Side-chain changes in an antibody Fv against a Pseudomonas carrier domain-containing protein

The target was a carrier domain-containing protein from Pseudomonas, or possibly one domain of it, and the binder was an antibody Fv. Nothing was measured at the bench: every structure and outcome here came from a structure prediction model.

Target sequence: MKEQILGIIYNAIENENHSLAQPISLEKGENTALYGVGGVLDSMSLVSIVIDVEQMIEEQLGVKMTLVNDSAMSPKRSPFQSVNTFANYILELNAQVSHGR

Starting design: VH: QVQLVQSGAEVKKPGASVKVSCKGSGYTFTDQRIHWVRQAPGQRLEWIGEIFPYTARPKYNQKFKGRVTLTVDISASTAYMELSSLRSEDTAVYYCARLLTNPHPGLDIWGQGTLVTVSS VL: DVVMTQSPLSLPVTPGEPASISCRSSQSLPRFSGILFLNWYLQKPGQSPQLLIYGASNRASGVPDRFSGSGSGTDFTLKISRVEAEDVGVYYCMQQLRRPFTFGQGTKVEIK

Co-folded model of the target and the binder:
Amino acid sequence: MKEQILGIIYNAIENENHSLAQPISLEKGENTALYGVGGVLDSMSLVSIVIDVEQMIEEQLGVKMTLVNDSAMSPKRSPFQSVNTFANYILELNAQVSHGR
Amino acid sequence: QVQLVQSGAEVKKPGASVKVSCKGSGYTFTDQRIHWVRQAPGQRLEWIGEIFPYTARPKYNQKFKGRVTLTVDISASTAYMELSSLRSEDTAVYYCARLLTNPHPGLDIWGQGTLVTVSS
Amino acid sequence: DVVMTQSPLSLPVTPGEPASISCRSSQSLPRFSGILFLNWYLQKPGQSPQLLIYGASNRASGVPDRFSGSGSGTDFTLKISRVEAEDVGVYYCMQQLRRPFTFGQGTKVEIK
């Protein structure tokens, strides 16, 4: 599950890299910084990536998730700080949907 | 000082193509995305797509994919929208607009609009 | 697509009186990283649209403080505390969260 989620996230980043003045290097893998401390994305680029991931998860995994939600998170505590935190957030949400609870 | 200036009105027959230009001045053209929006007579605004001049990569409203092409000429600080296989329902005013993202996203500067009329 | 629905579509007002325009989205527009992706535009007669409100509640540069925006989730409101003759035109809400970005039908404000 996590490796499949990581692949989806990497694909979404690579697609957005075509629109970024400073493309994101994936050489650090899961430790790749995205948003907030050490991250290079502004809010519009981050939203674009997250929305793409929502669509890819539905298409490839058959699960409808809302990753963009009404949450007042600081960049320091954002689930989107890195690829790893983003993947773990998706896994946590998927566990909740699967148990209906 | 910041402005977007579009090319003039066009009259086209069904099946033809049109290419509208949008020249930016007063800012660093490559720093901001350009969006294209149209308005048919008496209708709401409709988003066509966007392009980031720095990368020249467009994103399209799927409704128009296959008929619309967004391009830029960075040396001329100009964005272009080309719409092919024109139909009478494509009669509209076409706008370009600059996306400002700091502090929040918004289309803060709009071109004057270009009327495209499609008629036999 | 996210459908944006405005009410009323026509709003005749007496100068000096308040006006209120509703905008409803077919899907929730949650705040993401402190940002609401809901904007309001004014298109005065014969002019291009102009940005009026960004982030649901923030006035764009040069917009008078008689204009205010509010709302969250699916329900958003634009208010004009005292309508002036220069406020006539068509007001559009726009969501800029999910592509394709979409506008409401417009609310035509006019002096009666």

Binder residues are marked HC (heavy chain) or LC (light chain), and unmarked residues belong to the target. Numbering runs sequentially along each chain and follows no antibody scheme.

In the starting design, the first two HC binding loops lay against the target from Glu16 to Ala21. HC Arg33 and HC Lys59 formed salt bridges with Glu16, while HC Phe52, HC Tyr54, HC Thr55 and HC Arg57 covered His18 through Ala21. In CDR-H3, HC Pro105 rested on Met44, near the start of another helix. The LC loops CDR-L1 and CDR-L3 followed that helix as far as Glu54 and also reached Tyr35, Phe80 and the stretch from Val68 to Asp70. Each mutant was made from the best design so far and compared with it.

1. LC Arg99→Met replaced a CDR-L3 arginine that hydrogen-bonded to Ser48. In this mutant, interaction with the target was predicted to be disfavoured, and the starting design was kept. The complex was too uncertain for the methionine's contacts to be read. Its side chain cannot donate a hydrogen bond, so losing the link to Ser48 is one possible explanation.

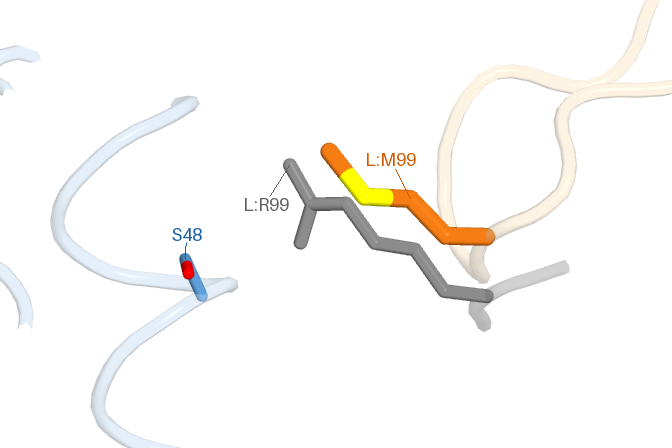
LC Arg99→Met beside target Ser48, with the old side chain in gray, the new one in orange and the target in blue. These views use one predicted model apiece and draw its polar contacts as dashes; the text counts only contacts that most of the models share.

2. HC Pro103→Glu changed a CDR-H3 proline that had no consistent contact with the target. In the computational screen, it was predicted to strengthen binding, and it was carried forward. The glutamate hydrogen-bonded to the backbone and side chain of Ser43 and lay against Asp42, despite their shared negative charge. Next door, HC Asn102 met Asp42 and formed a backbone-to-backbone hydrogen bond with Met44. LC Phe32 gained Val50, although HC Arg33 lost its salt bridge and LC Pro30 left Asp70. The first turn of a helix exposes backbone NH groups that suit a carboxylate, which may have outweighed the repulsion. Removing proline may also have let the loop settle.

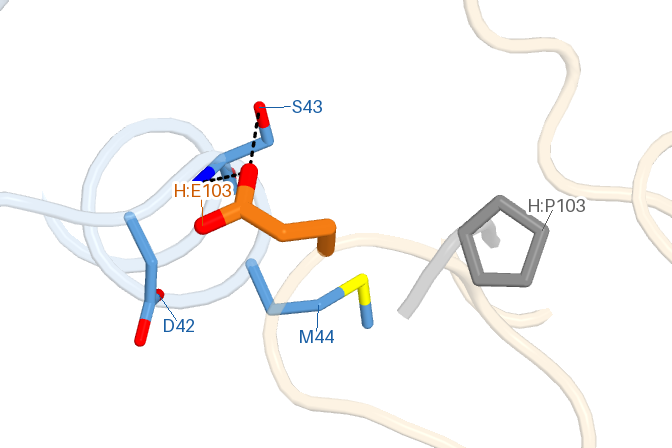
HC Pro103→Glu near target Asp42, Ser43 and Met44, with the earlier binder laid onto the new pose.

3. HC Glu103→Asp shortened the side chain that touched Asp42 and bonded to Ser43. For predicted binding, the mutation was roughly neutral, and glutamate stayed. Aspartate remained against Asp42 and kept the bond to the Ser43 backbone, but not the one to its side chain. HC Arg33 also lost its bond to Ser19, and HC Pro105 its contact with Met44. The bond to the serine hydroxyl therefore seemed dispensable.

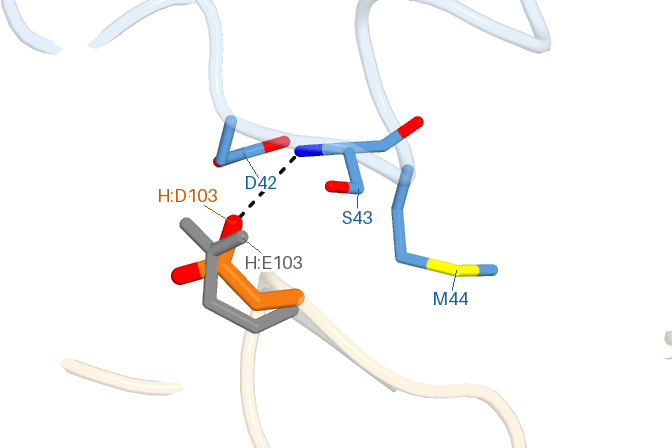
HC Glu103→Asp with target Asp42, Ser43 and Met44.

4. LC Pro30→Leu altered a CDR-L1 proline that sat against Val68 and Asn69. Modelled interaction with the target was strongly disfavoured, and the mutant was set aside. No reliable placement emerged, so contacts could not explain the result. Proline restricts the backbone and may have held this loop in shape, or leucine may simply have been too bulky.

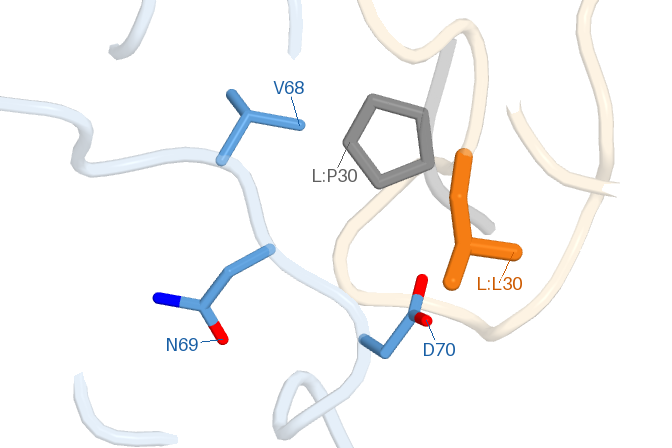
LC Pro30→Leu near target Val68, Asn69 and Asp70, with the mutant laid onto the earlier design's pose.

5. HC Arg57→Tyr exchanged the CDR-H2 arginine that leaned on His18. It was predicted to strengthen binding greatly, and the mutant became the best design so far. Tyrosine touched the same histidine, and the only change elsewhere was the loss of a hydrogen bond from HC Lys59 to Ser48. The contacts alone did not account for so large a gain. A flat, neutral ring may fit against histidine better than a flexible, positively charged chain does.

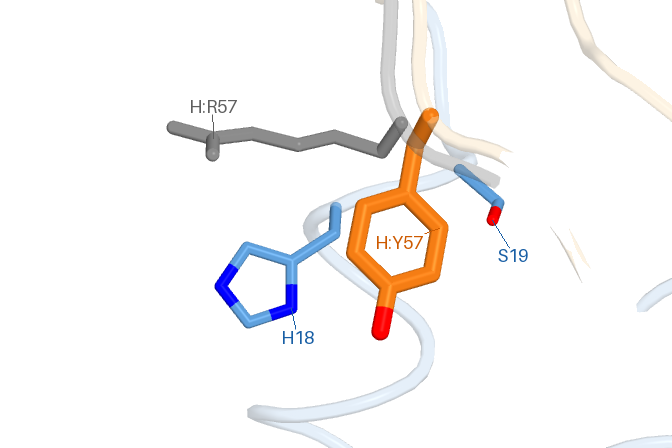
HC Arg57→Tyr with target His18 and Ser19.

6. HC Asn102→Asp put a charge on the CDR-H3 residue that touched Asp42 and shared a backbone hydrogen bond with Met44. The computed effect on binding was about neutral, and asparagine was retained. Aspartate preserved both interactions while bringing its negative charge near Asp42. A bond between backbones needs no particular side chain, which probably explains the tolerance.

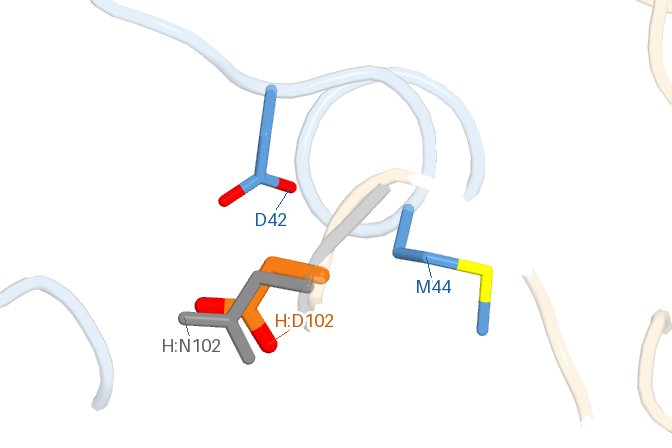
HC Asn102→Asp with target Asp42 and Met44.

7. LC Phe32→Tyr added a hydroxyl to a CDR-L1 ring nestled among Leu46, Val47, Val50, Val68, Met73 and Phe80. Interaction was predicted to be disfavoured, so phenylalanine remained. Tyrosine touched Ser43 but gave up Val50 and Val68. Elsewhere, HC Leu99 and HC Asn102 reached Met44, HC Asn102 bonded to Asp42, and HC Phe52 left Leu20. Burying a hydroxyl among nonpolar side chains is costly, and the ring may have shifted to avoid it.

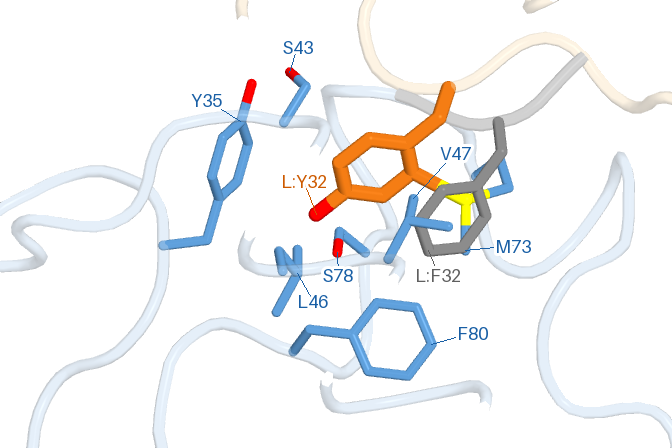
LC Phe32→Tyr among target Tyr35, Ser43, Leu46, Val47, Met73 and Phe80.

8. LC Ser33→Leu replaced a CDR-L1 serine that was then hydrogen-bonded to Tyr35. The screen predicted stronger binding, and the mutation joined HC Glu103 and HC Tyr57 in the best design so far. Leucine lay against Tyr35, Ser43 and Leu46, while HC Asn102 gained contact with Met44 and hydrogen bonds to Asp42 and Ser45. Contacts lapsed between LC Phe32 and Leu46, LC Arg98 and Ile51, and HC Thr55 and Ser19. Covering this largely nonpolar patch was probably worth more than the serine's hydrogen bond, and the closer fit of CDR-H3 may have helped.

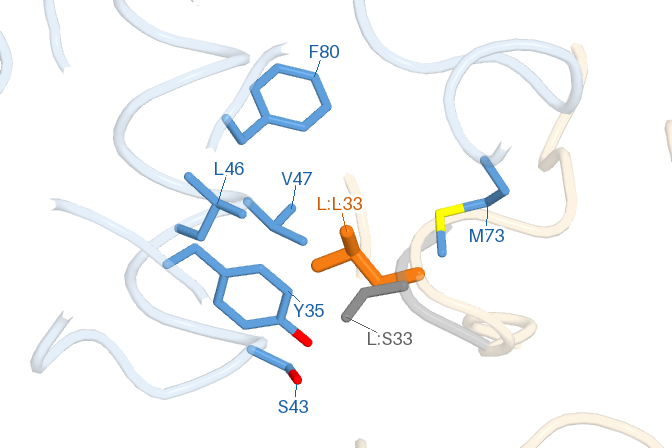
LC Ser33→Leu among target Tyr35, Ser43, Leu46, Val47, Met73 and Phe80.

9. HC Lys59→Tyr changed the CDR-H2 lysine that formed a salt bridge with Glu16. For modelled binding, the mutation was detrimental, and it was dropped. Tyrosine hydrogen-bonded to Glu16 and Ser19 and rested on the latter, as HC Thr55 and HC Tyr57 now did, while HC Phe52 lost Leu20. These neutral contacts apparently did not make up for the charge pair.

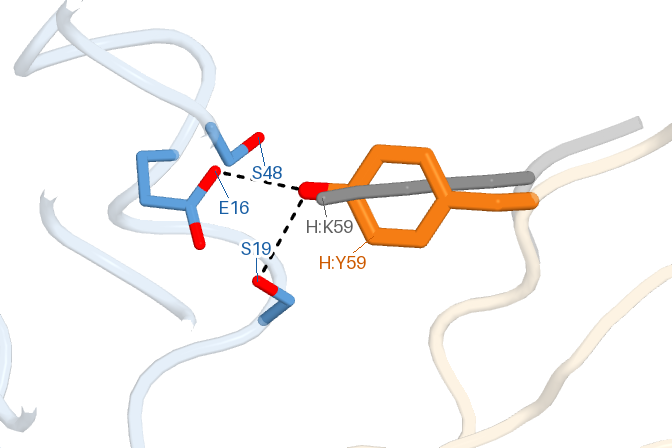
HC Lys59→Tyr with target Glu16, Ser19 and Ser48.

10. HC Tyr57→Lys put a positive side chain in place of the ring against His18. Interaction was predicted to be heavily disfavoured, and tyrosine was kept. Lysine still touched His18, HC Thr55 gained Ser19 and Leu20, and HC Lys59 regained its bond to Ser48. However, HC Asn102 lost its bonds to Asp42 and Ser45 and its packing against Met44. Arginine and lysine both fared far worse than tyrosine, suggesting that this site prefers a ring, dislikes positive charge, or both.

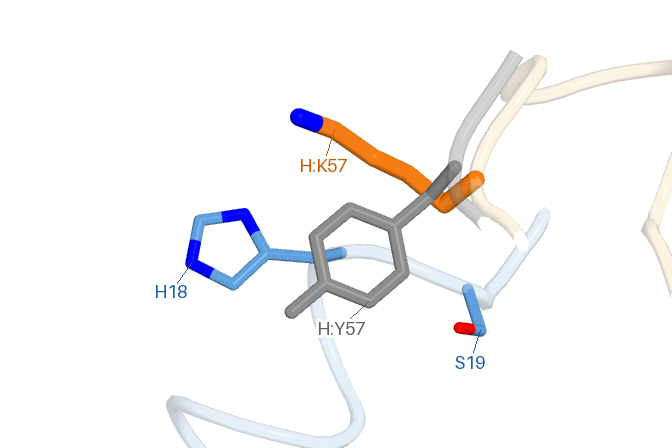
HC Tyr57→Lys with target His18 and Ser19.

11. LC Gln96→Asp altered a CDR-L3 glutamine that rested on Met44. It was predicted to weaken binding and was not adopted. The shorter aspartate only grazed Met44, although LC Arg98 regained Ile51. Reduced reach and a charge beside a nonpolar methionine were both plausible costs.

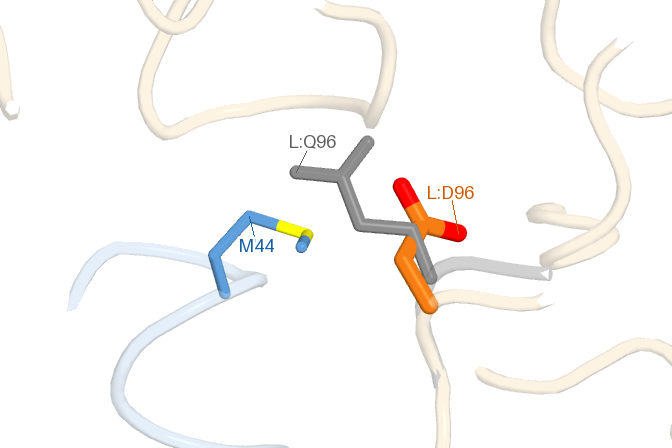
LC Gln96→Asp with target Met44.

12. LC Phe32→Tyr was tried again, now next to LC Leu33, with the phenylalanine touching Val47, Val50, Val68, Ala72 and Phe80. For predicted binding, it was highly detrimental, and the best design so far stood. Tyrosine kept the valines but lost Ala72 and Phe80. HC Asn102 also lost its bond to Ser45, LC Gln96 left Met44, and LC Leu97 left Val68. The penalty exceeded that in mutant 7, perhaps because the neighbouring leucine now filled the space near Ser43 that tyrosine had used.

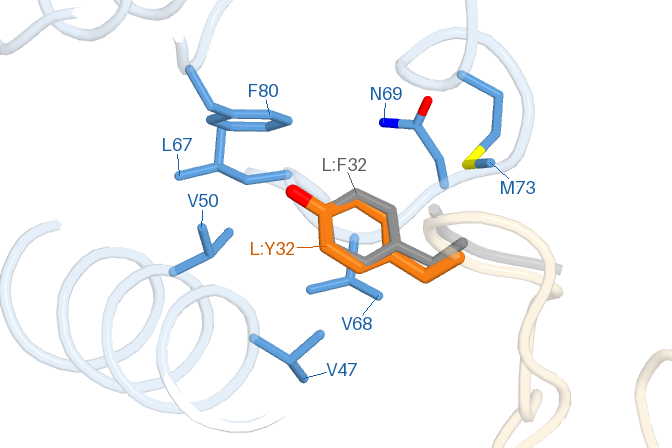
LC Phe32→Tyr among target Val47, Val50, Leu67, Val68, Met73 and Phe80.

13. LC Phe32→Ile swapped the same ring, set among the valines, Ala72 and Phe80, for a branched aliphatic side chain. Computed interaction was strongly disfavoured, and phenylalanine again stayed. Isoleucine reached only Val47 and Val68. HC Asn102 lost Ser45 and LC Leu97 lost Val68, while HC Thr55 gained Ser19. Being hydrophobic was apparently not enough: the pocket seemed to need the length and flat shape of the ring.

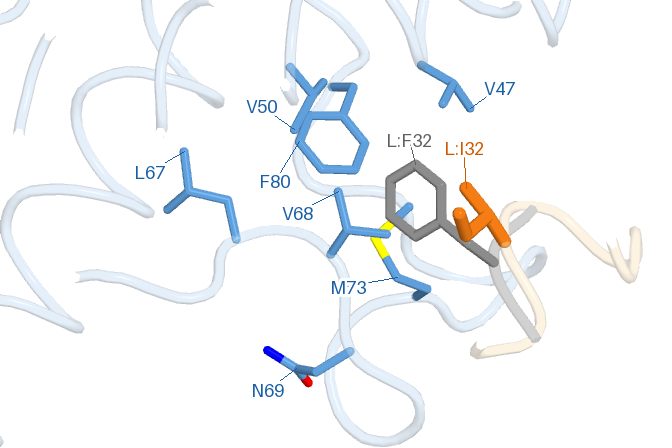
LC Phe32→Ile among target Val47, Val50, Leu67, Val68, Met73 and Phe80.

14. LC Ile35→Pro changed a CDR-L1 residue that just brushed Ser43. The screen predicted weaker binding, and isoleucine was retained. Proline made no lasting contact with the target. HC Asn102 lost its bond to Ser45, the charge of HC Glu103 no longer sat near Asp42, and HC Leu99 and LC Arg98 picked up Met44 and Ile51, respectively. These mixed changes offered no clear explanation, though proline may have distorted the loop.

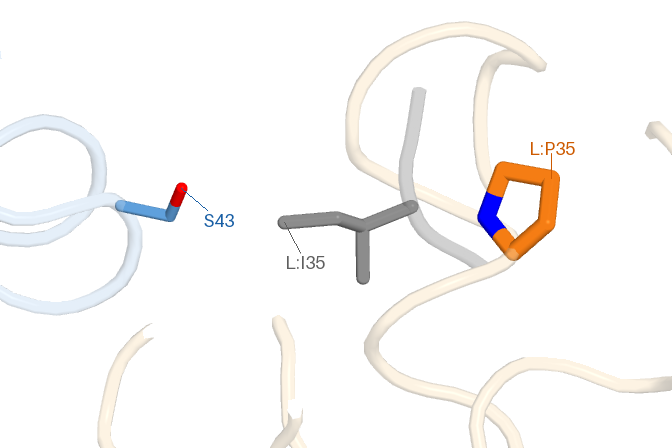
LC Ile35→Pro with target Ser43.

15. LC Arg98→Asn replaced the CDR-L3 arginine that formed a salt bridge with Glu54. In the model, this was detrimental to binding, so arginine was kept. Asparagine made only glancing contact with Ile51, while HC Asn102 lost Ser45 and LC Gln96 lost Met44. A short, neutral amide cannot replace the charge pair with Glu54, which was the likeliest cost.

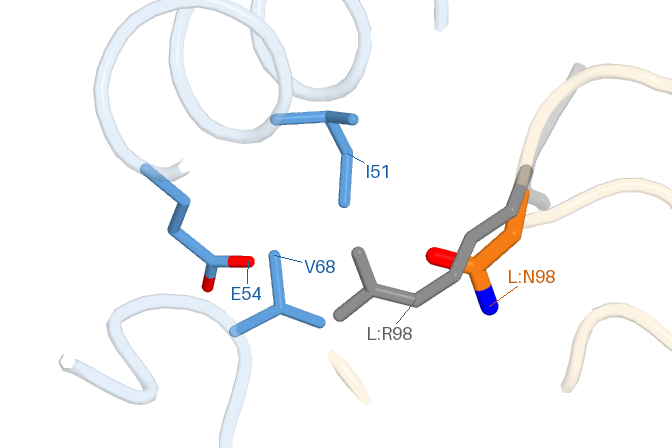
LC Arg98→Asn with target Ile51, Glu54 and Val68.

16. HC Glu103→Asp was revisited with HC Tyr57 and LC Leu33 in place, the glutamate still touching Asp42 and bonding to Ser43. Predicted interaction was essentially unaffected, and glutamate stayed. This time aspartate only skimmed Asp42, Ser43 and Met44, so the contacts did not explain the tolerance. The gain in mutant 2 may thus have owed more to removing proline, or to a negative charge near the start of the helix, than to any particular hydrogen bond.

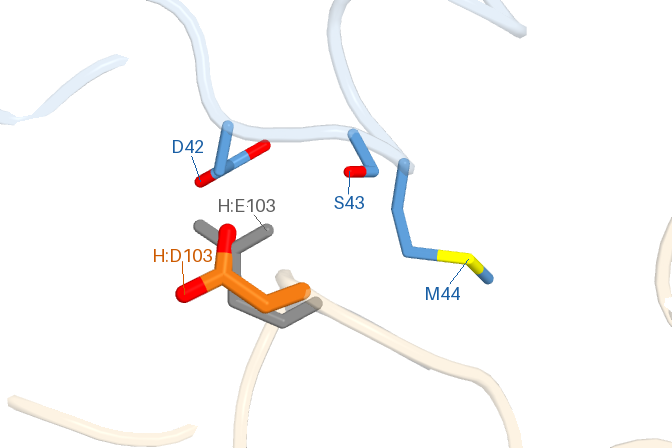
HC Glu103→Asp beside target Asp42, Ser43 and Met44.

The best design overall was mutant 8, which carried HC Pro103→Glu, HC Arg57→Tyr and LC Ser33→Leu. It ranked far above the starting design in predicted binding, and its interface was modelled with confidence.

Final design: VH: QVQLVQSGAEVKKPGASVKVSCKGSGYTFTDQRIHWVRQAPGQRLEWIGEIFPYTAYPKYNQKFKGRVTLTVDISASTAYMELSSLRSEDTAVYYCARLLTNEHPGLDIWGQGTLVTVSS VL: DVVMTQSPLSLPVTPGEPASISCRSSQSLPRFLGILFLNWYLQKPGQSPQLLIYGASNRASGVPDRFSGSGSGTDFTLKISRVEAEDVGVYYCMQQLRRPFTFGQGTKVEIK

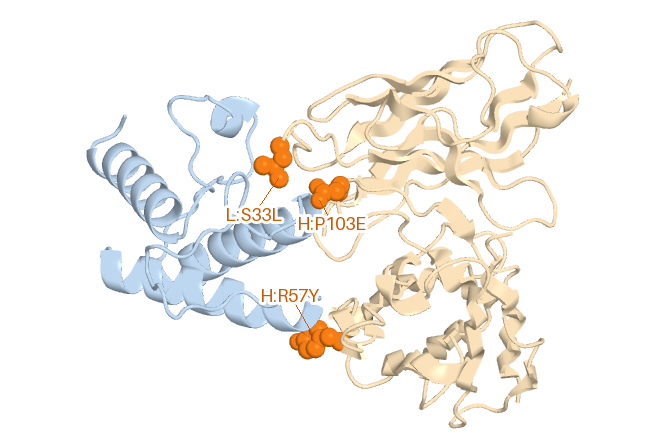
The whole final complex, with the target in pale blue, the binder in pale orange and the side chains that differ from the start as orange spheres.

Against this target, the predictions favoured close nonpolar packing by CDR-L1. That meant phenylalanine at LC 32 in the pocket of Val47, Val50, Val68, Ala72 and Phe80, leucine at LC 33 over Tyr35 and Leu46, and proline at LC 30 beside Val68. On the HC side, they strongly favoured tyrosine at HC 57 against His18. Near the helix beginning at Ser43, they accepted either acidic residue at HC 103 and either asparagine or aspartate at HC 102. They also favoured positive partners for the target's glutamates, with HC Lys59 facing Glu16 and LC Arg98 facing Glu54, together with LC Arg99 at Ser48 and LC Gln96 on Met44.

The changes the predictions most disfavoured were tyrosine or isoleucine at LC 32, leucine at LC 30, and a positive side chain at HC 57. They also argued against trading either salt bridge for neutral contacts, and against methionine at LC 99, aspartate at LC 96, and proline at LC 35 or HC 103.